# Molecular Recognition on a Thioesterase-like Domain: A Minibinder and Its Mutants

The target is a fluoroacetyl-CoA-specific thioesterase-like domain-containing protein from Eubacteriales.

Target sequence: MEPGMTHTMSMTVEPQMTASSMKSGALAVFATPIMIAMMENVCMECVAPSLPEGQSTVGTLVNVTHEAPTPVGAEVRFSCTLREVDRRRLVFDVVAEDGMGVIGRGIHERFIVDSEKFEQKCRERGM

Starting minibinder, 64 residues: SALAEFEAALDAMARENGGKLTVNLEYPFSFSSLMEYYEENKGKMSLEEFFEIAQELFKEYMEE

The predicted pose of the binder on its target:
Amino acid sequence: MEPGMTHTMSMTVEPQMTASSMKSGALAVFATPIMIAMMENVCMECVAPSLPEGQSTVGTLVNVTHEAPTPVGAEVRFSCTLREVDRRRLVFDVVAEDGMGVIGRGIHERFIVDSEKFEQKCRERGM
Amino acid sequence: SALAEFEAALDAMARENGGKLTVNLEYPFSFSSLMEYYEENKGKMSLEEFFEIAQELFKEYMEE
């Protein structure tokens, strides 16, 4: 895996992916937590094919903005670029766009883990 | 709804600036898993408390 790798995913906003906010004037629009989850997913899929069996990545940081509302039925495209690889630490640029332009952007960091070891640690904590 | 409750809790930790919502979080899981865990455990701990526990877990993982 190398800096400069990119990935793109698309989705259509469904009613269950929305929440009201003061920003939308009580209209149900694409919810910030779902945008962040999809930004995470595009980064995860970007590097997953480059990982040996038994390894995965976990998210460790998001520093992103949600800049515009998106209604039900609109398509959102998520793009990432792997900016930096520092041993097990991965840094991505992420962007989310709808038909009107950019709706969110920023930085996402992921960390390469041994899947079974990390999952065992989570179980020990009741997580 | 459950998503709306999670968004409200996240908003309490986020900052608004010029019509944008800035989210700056450290968390050692999938974000989807955090939403599911929060759903199952709300009323027992705050979202902030959950993030603190998760970060300590990751620190322990890293030290091995």
């Amino acid at each position: 895996m190398e800096p400069g790798m990119t990935h793109t995913m698309s989705m259509t906003v469904e009613p269950q992916m929305t929440a009201s906010s003061m920003k939308s004037g009580a209209l149900a629009v694409f919810a910030t937590p779902i945008m962040i989850a999809m930004m995470e997913n595009v980064c995860m899929e970007c590097v997953a094919p480059s990982l040996p069996e038994g390894q995965s990545t976990v998210g460790t940081l998001v520093n992103v903005t949600h800049e515009a509302p998106t209604p039900v039925g609109a398509e959102v495209r998520f793009s990432c670029t792997l900016r930096e690889v520092d041993r097990r630490r991965l840094v991505f640029d992420v962007v989310a766009e709808d038909g009107m332009g950019v709706i969110g952007r920023g930085i996402h960091e992921r960390f390469i883990v041994d899947s079974e070891k990390f999952e065992q640690k989570c179980r020990e904590r009741g997580m | 709804s459950a998503l709306a409750e999670f968004e409200a809790a996240l908003d309490a930790m986020a900052r608004e600036n010029g019509g944008k919502l800035t989210v700056n979080l450290e968390y050692p899981f999938s974000f989807s898993s955090l939403m599911e865990y929060y759903e199952e455990n709300k009323g027992k701990m705050s979202l902030e408390e959950f993030f603190e526990i998760a970060q300590e877990l990751f620190k322990e993982y890293m030290e091995e």

Every structure and every verdict on binding below is computed; none of it is measured in the laboratory.

## 1. G19H + P28F + E56G

The first mutant changes three binder residues of the starting design, its parent: G19H, P28F and E56G. Together they are predicted to impair binding severely, and the parent stays. In the parent, all three residues touch the target only lightly: G19, in a loop, near H66; P28, in another loop, near V58, G59 and F118; and E56, on helix 3, near R125. The mutant complex is not modelled with confidence, so its new contacts cannot be read. One plausible factor is size, since phenylalanine is much bulkier than the proline it replaces, but the three mutations are not separated.

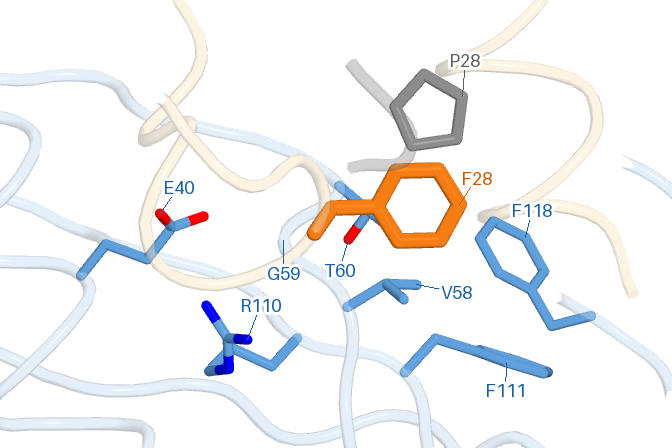
P28F in close-up, with the old side chain in gray, the new one in orange and target residues including V58, G59, T60 and F118 in blue. Each close-up shows one of several predicted models, with close polar atoms joined by dashes; the discussion ignores those that don't recur across predictions.

## 2. V23W + F50I + Y61I

This mutant combines V23W on strand 2 with F50I and Y61I on helix 3. It is predicted to improve binding and becomes the parent. V23 touches the target's I36; W23 instead covers T32 and H66, while its backbone stays paired with V64. F50 gives up its contact with M127, and I50 finds no steady replacement. Y61 loses hydrogen bonds to R88 and to the backbone of D114, along with contacts to V113 and K117; I61 keeps F118 and adds K121. Elsewhere, K20 gains a salt bridge with E67, whereas L57 loses F118 and K121. The larger aromatic surface of W23 may outweigh these losses, though the trio does not prove it.

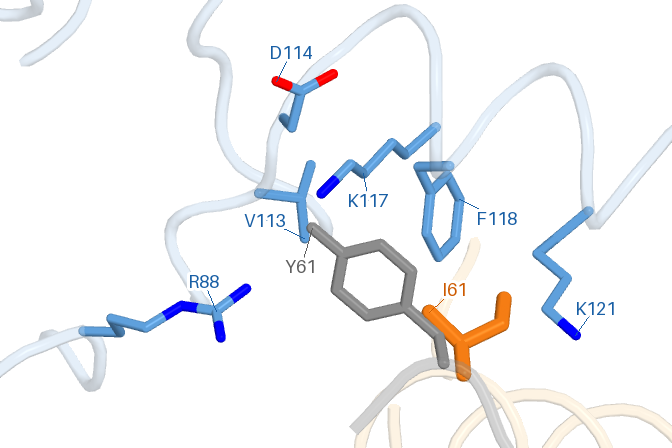
Y61I in close-up, beside the target's R88, V113, D114, K117, F118 and K121.

## 3. F6I + E7A + F31Y

Here F6I and E7A change helix 1, and F31Y changes helix 2. The mutant is far less likely to bind, by the model, so the parent is kept. F6 rests against the target's P33. E7 lies against A19, A31 and P33, and its side chain hydrogen-bonds to the backbone of T32. F31 covers P33, I36 and A37, while its own backbone bonds to E40. No reliable arrangement emerges for the mutant. Alanine cannot replace the side-chain hydrogen bond of E7, which may contribute, but the blame cannot be divided among the three.

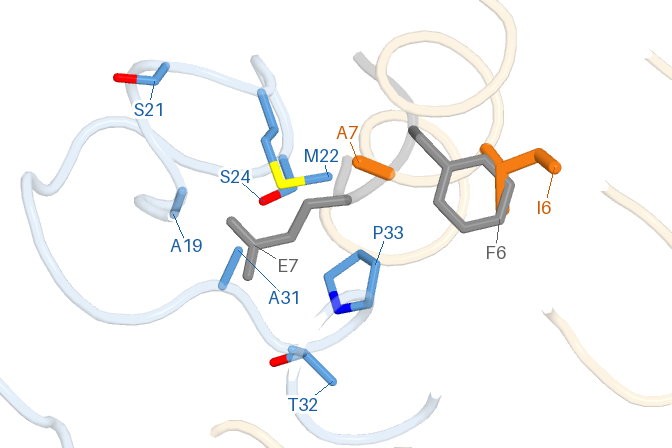
F6I and E7A in close-up, with the target's A19, A31, T32 and P33 among the residues drawn.

## 4. F29M + S33E + I61Y

The next mutant carries F29M in a loop, S33E on helix 2 and I61Y on helix 3. It is more likely to bind than its parent, by the model, and replaces it. F29 touches F118, C122 and M127; M29 keeps only M127 but gains a backbone pairing with G59. Residue 33 has no steady target contact before or after. Y61 restores the hydrogen bonds to R88 and to the backbone of D114, and again covers V113, K117 and F118, giving up K121. E56 also gains a salt bridge with R125. Tyrosine offers both a ring and a polar hydroxyl, which probably suits this mixed patch, but the gain belongs to the trio as tested.

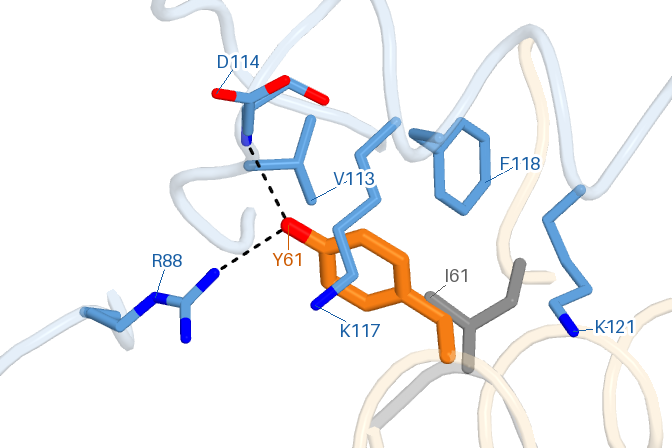
I61Y in close-up, among the target's R88, V113, D114, K117, F118 and K121.

## 5. L10F + W23Y + Y61N

L10F on helix 1, W23Y on strand 2 and Y61N on helix 3 make up this mutant. Binding is predicted to be strongly impaired, and the parent remains in place. In that parent, L10 sits against T32 and P33, W23 covers T32 and H66, and Y61 joins its hydrogen bonds to R88 and the D114 backbone with contacts to V113, K117 and F118. The mutant's pose is too uncertain to show what replaces them. Asparagine is small and has no aromatic ring, so it probably covers less of the patch under Y61; how much the other two mutations matter is unknown.

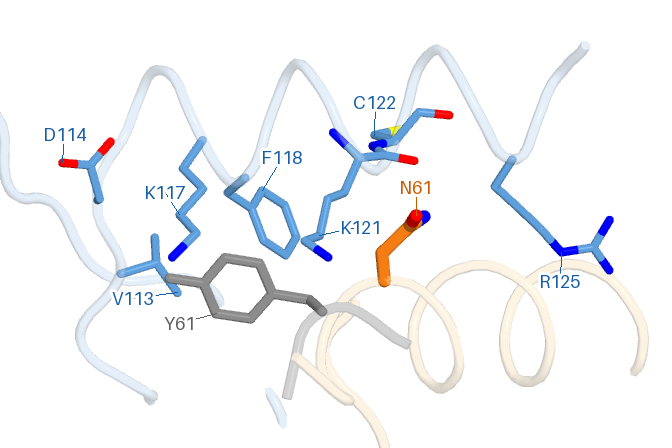
Y61N in close-up, facing the target's V113, D114, K117, F118, K121, C122 and R125.

## 6. L3I + P28I + Y37M

L3I on helix 1, P28I in a loop and Y37M on helix 2 are tested together. The model predicts impaired binding, though not a collapse, and the parent is retained. L3 touches M17, A31, P33 and I34, of which I3 keeps only I34. P28 lightly meets G59, T60 and F118; I28 makes firmer contact with V58 and F118. Residue 37 reaches M127 either way. There are gains too, including a hydrogen bond from Y27 to E40. The lost hydrophobic contacts at position 3 are a likely part of the cost, but not an isolated one.

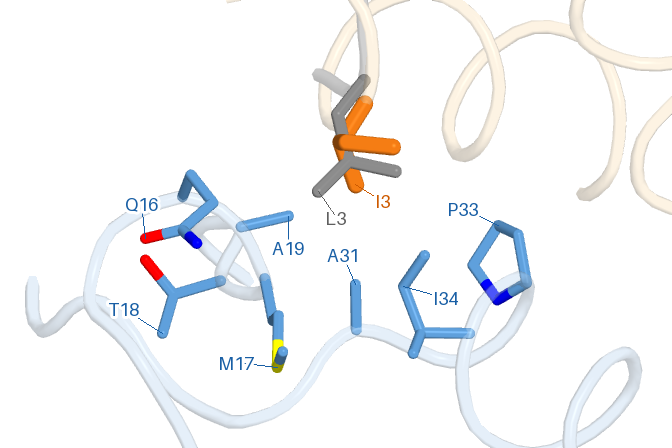
L3I in close-up, near the target's M17, A31, P33 and I34.

## 7. L21M + S30D + E56V

This mutant joins L21M on strand 2, S30D in a loop and E56V on helix 3. It is predicted to impair binding, so the parent is unchanged. Residue 21 keeps its backbone pairing with H66. S30 lies lightly against E40; D30 bonds through its side chain to the backbone of G59 and forms a salt bridge with R110, but also sits close to E40, a like charge. V56 loses the salt bridge E56 makes with R125. Contacts from E7 to A31, L10 to P33 and K20 to E67 disappear as well. Repulsion between D30 and E40, together with the lost charge pair at R125, may outweigh the new bonds.

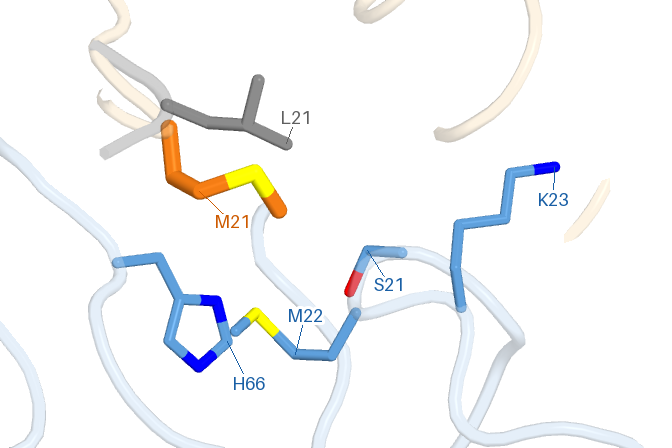
L21M in close-up, with the target's S21, M22, K23 and H66.

## 8. E64Y

A single mutation, E64Y, changes the loop at the binder's C-terminal end. Predicted binding falls sharply, and the parent stands. E64 forms a salt bridge with the target's K121. With tyrosine there, the model no longer settles on a dependable complex. The simplest inference is electrostatic: tyrosine is normally uncharged and cannot offer the lysine an opposite charge.

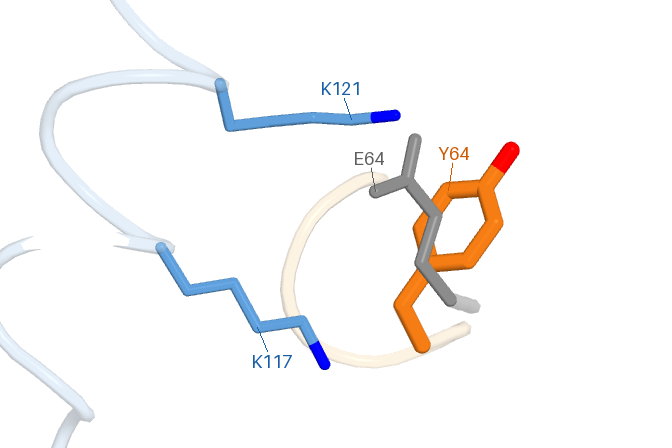
E64Y in close-up, opposite the target's K117 and K121.

## 9. L10S + D11Y + Y27M

L10S and D11Y alter helix 1, while Y27M alters strand 2. The mutant is much less likely to bind, by the model, and the parent is kept. L10 lies against T32 and P33, D11 only brushes S21, and Y27 covers L61 and V62 while its backbone pairs with T60. The new complex cannot be placed with confidence. Serine is small and polar, so it probably makes a poorer partner for P33 than leucine does, but the result belongs to all three mutations.

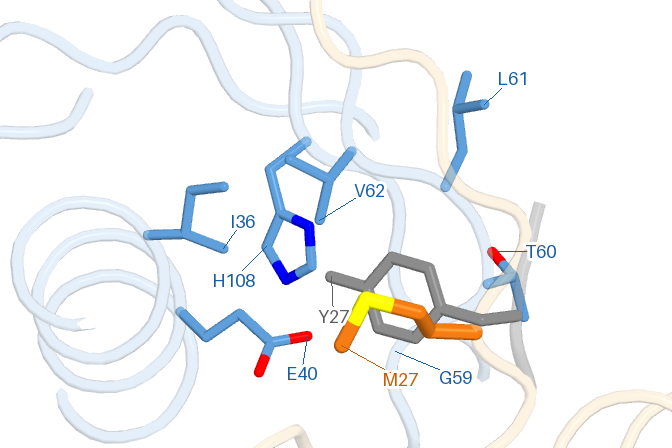
Y27M in close-up, near the target's I36, E40, T60, L61 and V62.

## 10. E26N

E26N is a lone mutation on strand 2. It leaves predicted binding essentially unchanged, and the parent is not replaced. Both E26 and N26 touch T60 and L61 only faintly; the one notable difference is a new contact between L3 and T18. With so little of the side chain engaged, there is probably little for the swap to gain or lose.

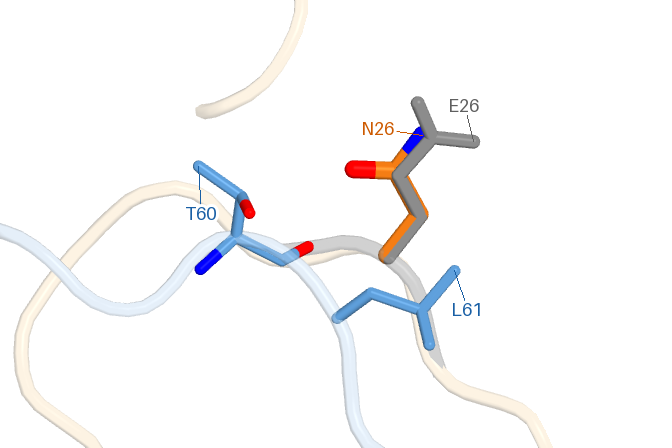
E26N in close-up, beside the target's T60 and L61.

## 11. E64R

This mutant returns to the C-terminal loop with E64R alone. The model predicts a severe loss of binding, and the parent is retained. The salt bridge between E64 and K121 is the contact at stake, and no trustworthy pose replaces it. Arginine reverses the charge, so repulsion from the target's lysine is the likely problem.

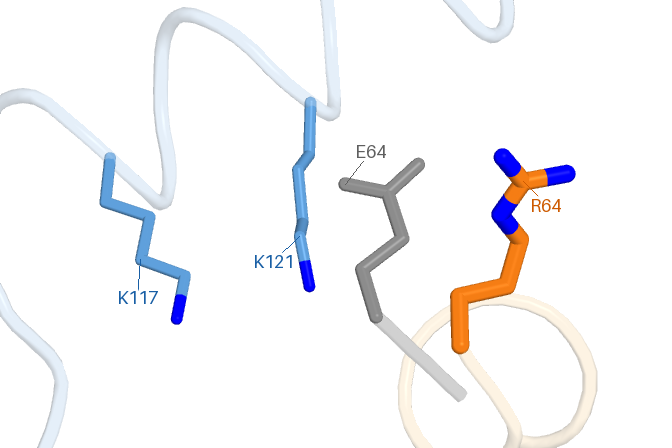
E64R in close-up, opposite the target's K117 and K121.

## 12. A4Y + M35L + Y61M

A4Y on helix 1, M35L on helix 2 and Y61M on helix 3 are combined here. They are predicted to impair binding greatly, and the parent stays. A4 lightly touches A19, and M35 lightly touches P33, I34 and A37. Y61 is far more engaged, with its hydrogen bonds to R88 and the D114 backbone and its contacts with V113, K117 and F118. The modelled mutant has no reliable interface to compare. Methionine lacks the hydroxyl of tyrosine, so losing those hydrogen bonds may matter, although the other two changes could also contribute.

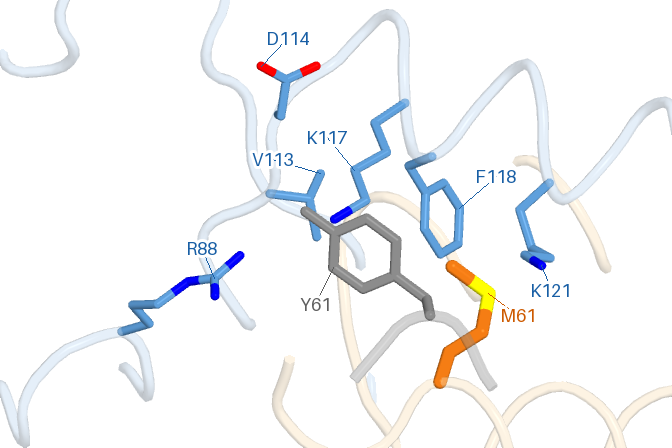
Y61M in close-up, among the target's R88, V113, D114, K117, F118 and K121.

## 13. F6Y + E7M + L25R

F6Y and E7M sit on helix 1, and L25R sits on strand 2. By the model, this mutant is far less likely to bind, so the parent persists. F6 rests on P33; E7 touches A31 and P33 and hydrogen-bonds to both the side chain and the backbone of T32. L25 covers V62, with its backbone paired to the same residue. What the mutant does instead is unclear, as its pose is not convincing. Arginine would bring a positive charge to hydrophobic V62, a plausible but unisolated cost.

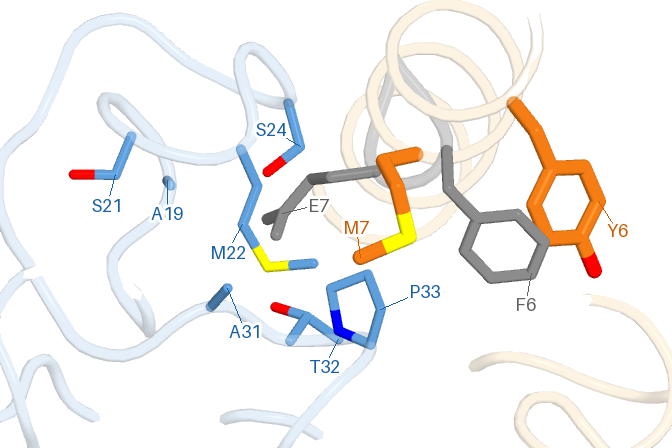
F6Y and E7M in close-up, near the target's A31, T32 and P33.

## 14. P28W

P28W is tested by itself in the loop that follows strand 2. Predicted binding is badly impaired, and the parent holds. P28 makes only slight contact with G59, T60 and F118, and the tryptophan mutant yields no dependable complex. Light contact need not mean spare room: tryptophan is far larger than proline and may simply not fit.

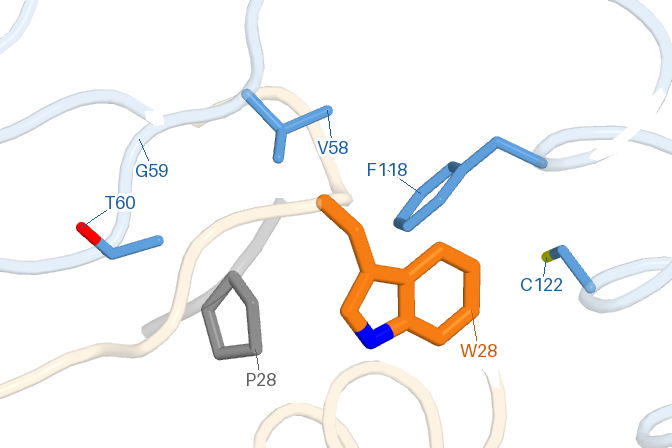
P28W in close-up, with the target's V58, G59, T60, F118 and C122.

## 15. L21F + N24K + Y27E

All three mutations, L21F, N24K and Y27E, fall on strand 2. Together they are predicted to impair binding severely, leaving the parent in place. L21 pairs with H66 through its backbone, N24 touches N63, and Y27 covers L61 and V62 while its backbone pairs with T60. The model gives no confident account of the altered strand. Glutamate at position 27 would set a negative charge beside hydrophobic L61 and V62, which may be unfavorable, but the three effects cannot be separated.

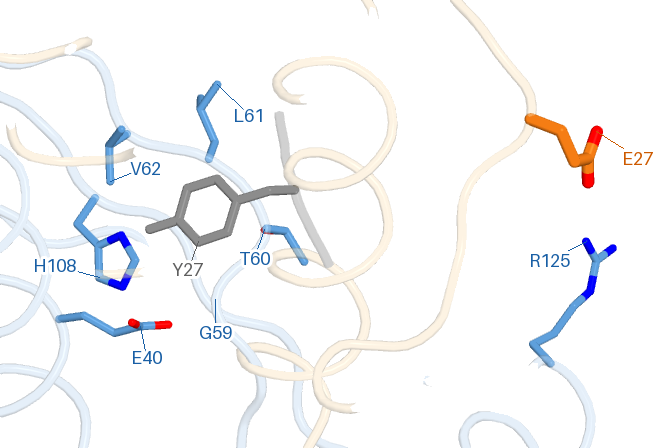
Y27E in close-up, near the target's E40, T60, L61 and V62.

## 16. E7W

Helix 1 now carries one mutation, E7W. It is predicted to impair binding strongly, and the parent is kept. E7 lies against A31 and P33 and hydrogen-bonds to the side chain and backbone of T32. The tryptophan mutant has no well-defined pose. Losing the carboxylate that serves T32 is a likely reason.

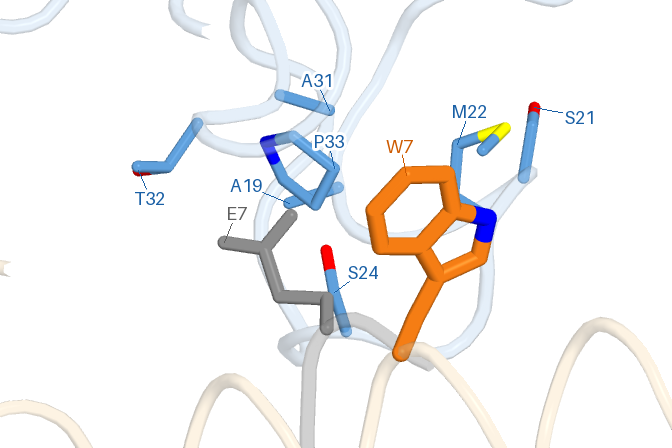
E7W in close-up, with the target's A19, S21, A31, T32 and P33 among the residues drawn.

## 17. F6N

One turn of chemistry at the neighboring residue, F6N, is also tested alone. This mutant is far less likely to bind, by the model, and the parent remains. F6 has a single notable partner, P33, yet replacing it leaves the complex without a confident arrangement. Asparagine is polar and lacks a ring, so it probably suits the hydrophobic proline poorly.

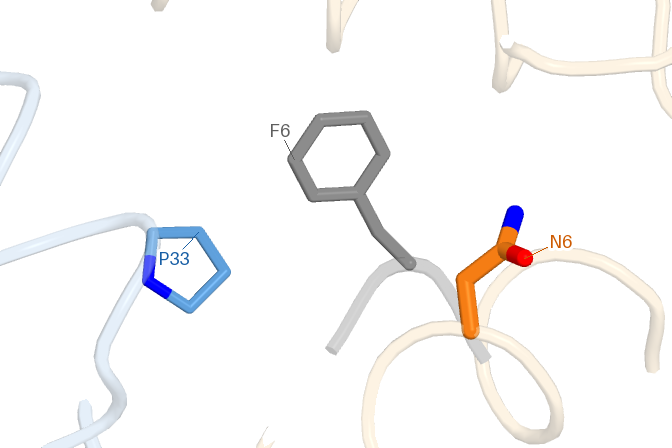
F6N in close-up, facing the target's P33.

## 18. F31L

The single mutation F31L lies on helix 2. It is predicted to improve binding, and the mutant becomes the parent. L31 keeps the contacts of F31 with P33 and I36, as well as the backbone hydrogen bond to E40, but gives up A37. Elsewhere, Y27 gains a hydrogen bond to E40 and T22 touches T65, while L25 loses V62 and E56 loses its salt bridge with R125. Leucine is smaller but still hydrophobic, which may be enough for this site; the contacts do not fully explain why it does better.

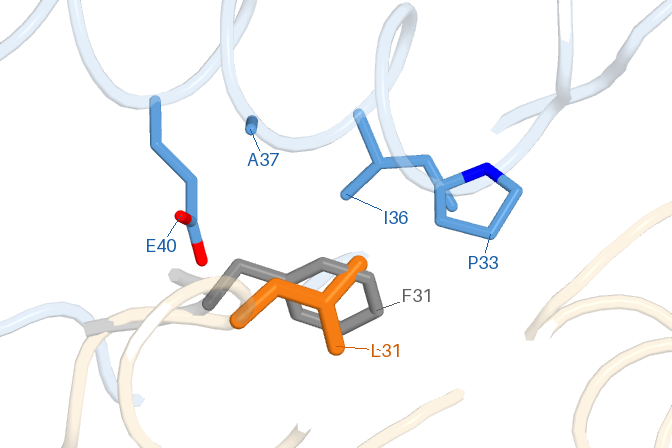
F31L in close-up, against the target's P33, I36, A37 and E40.

## The best design

The F31L mutant is the best overall, and its binding is predicted to be far better than that of the starting design. It differs from the start by V23W, F29M, F31L, S33E and F50I, with tyrosine back at position 61.

Final minibinder: SALAEFEAALDAMARENGGKLTWNLEYPMSLSELMEYYEENKGKMSLEEIFEIAQELFKEYMEE

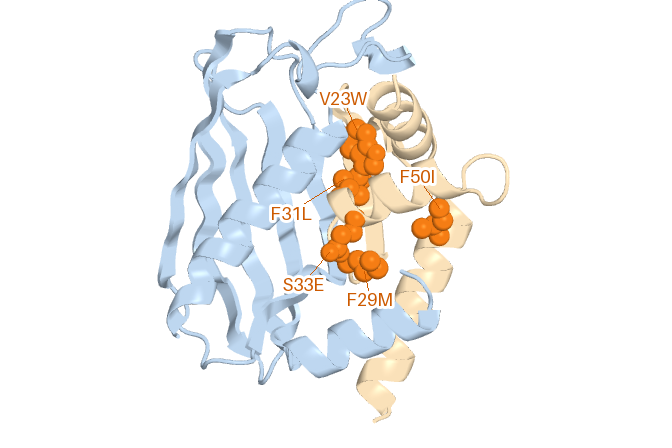
The whole final complex, with the target in pale blue, the binder in pale orange and the side chains that differ from the start as orange spheres.

## What this target wants from a binder

The predictions favor a hydrophobic helix 1 with one well-placed acid. F6 belongs against the target's P33: asparagine alone is predicted to be very damaging, and isoleucine and tyrosine fail in combinations. E7 should keep its carboxylate near T32, since tryptophan alone fails badly, as do groups containing alanine or methionine. Leucines at positions 3 and 10 look worth keeping, on the weaker evidence of mixed mutants.

On strand 2, tryptophan at position 23 covers T32 and H66 and appears in an improved trio, while Y27 serves L61, V62 and E40. Neither is tested alone. Position 26 is more permissive, at least toward asparagine. In the next loop, P28 is best left alone: tryptophan by itself is strongly disfavored, and mutants containing phenylalanine or isoleucine also do worse. On helix 2, position 31 favors leucine over phenylalanine, in a direct comparison, against P33 and I36.

At the C-terminal end, the predictions favor tyrosine at position 61, where a ring and a hydroxyl meet F118, R88 and D114. Isoleucine occurs in one improved trio, so tyrosine is a preference rather than a proven requirement. E64 has firmer support: both an uncharged and a positive replacement, each tested alone, are predicted to be severely harmful beside K121.

What to avoid follows from this: positive charge facing the target's lysines, large side chains at position 28, and loss of the acid at position 7. Extra acid near E40 also deserves caution, though that warning rests on a mixed mutant.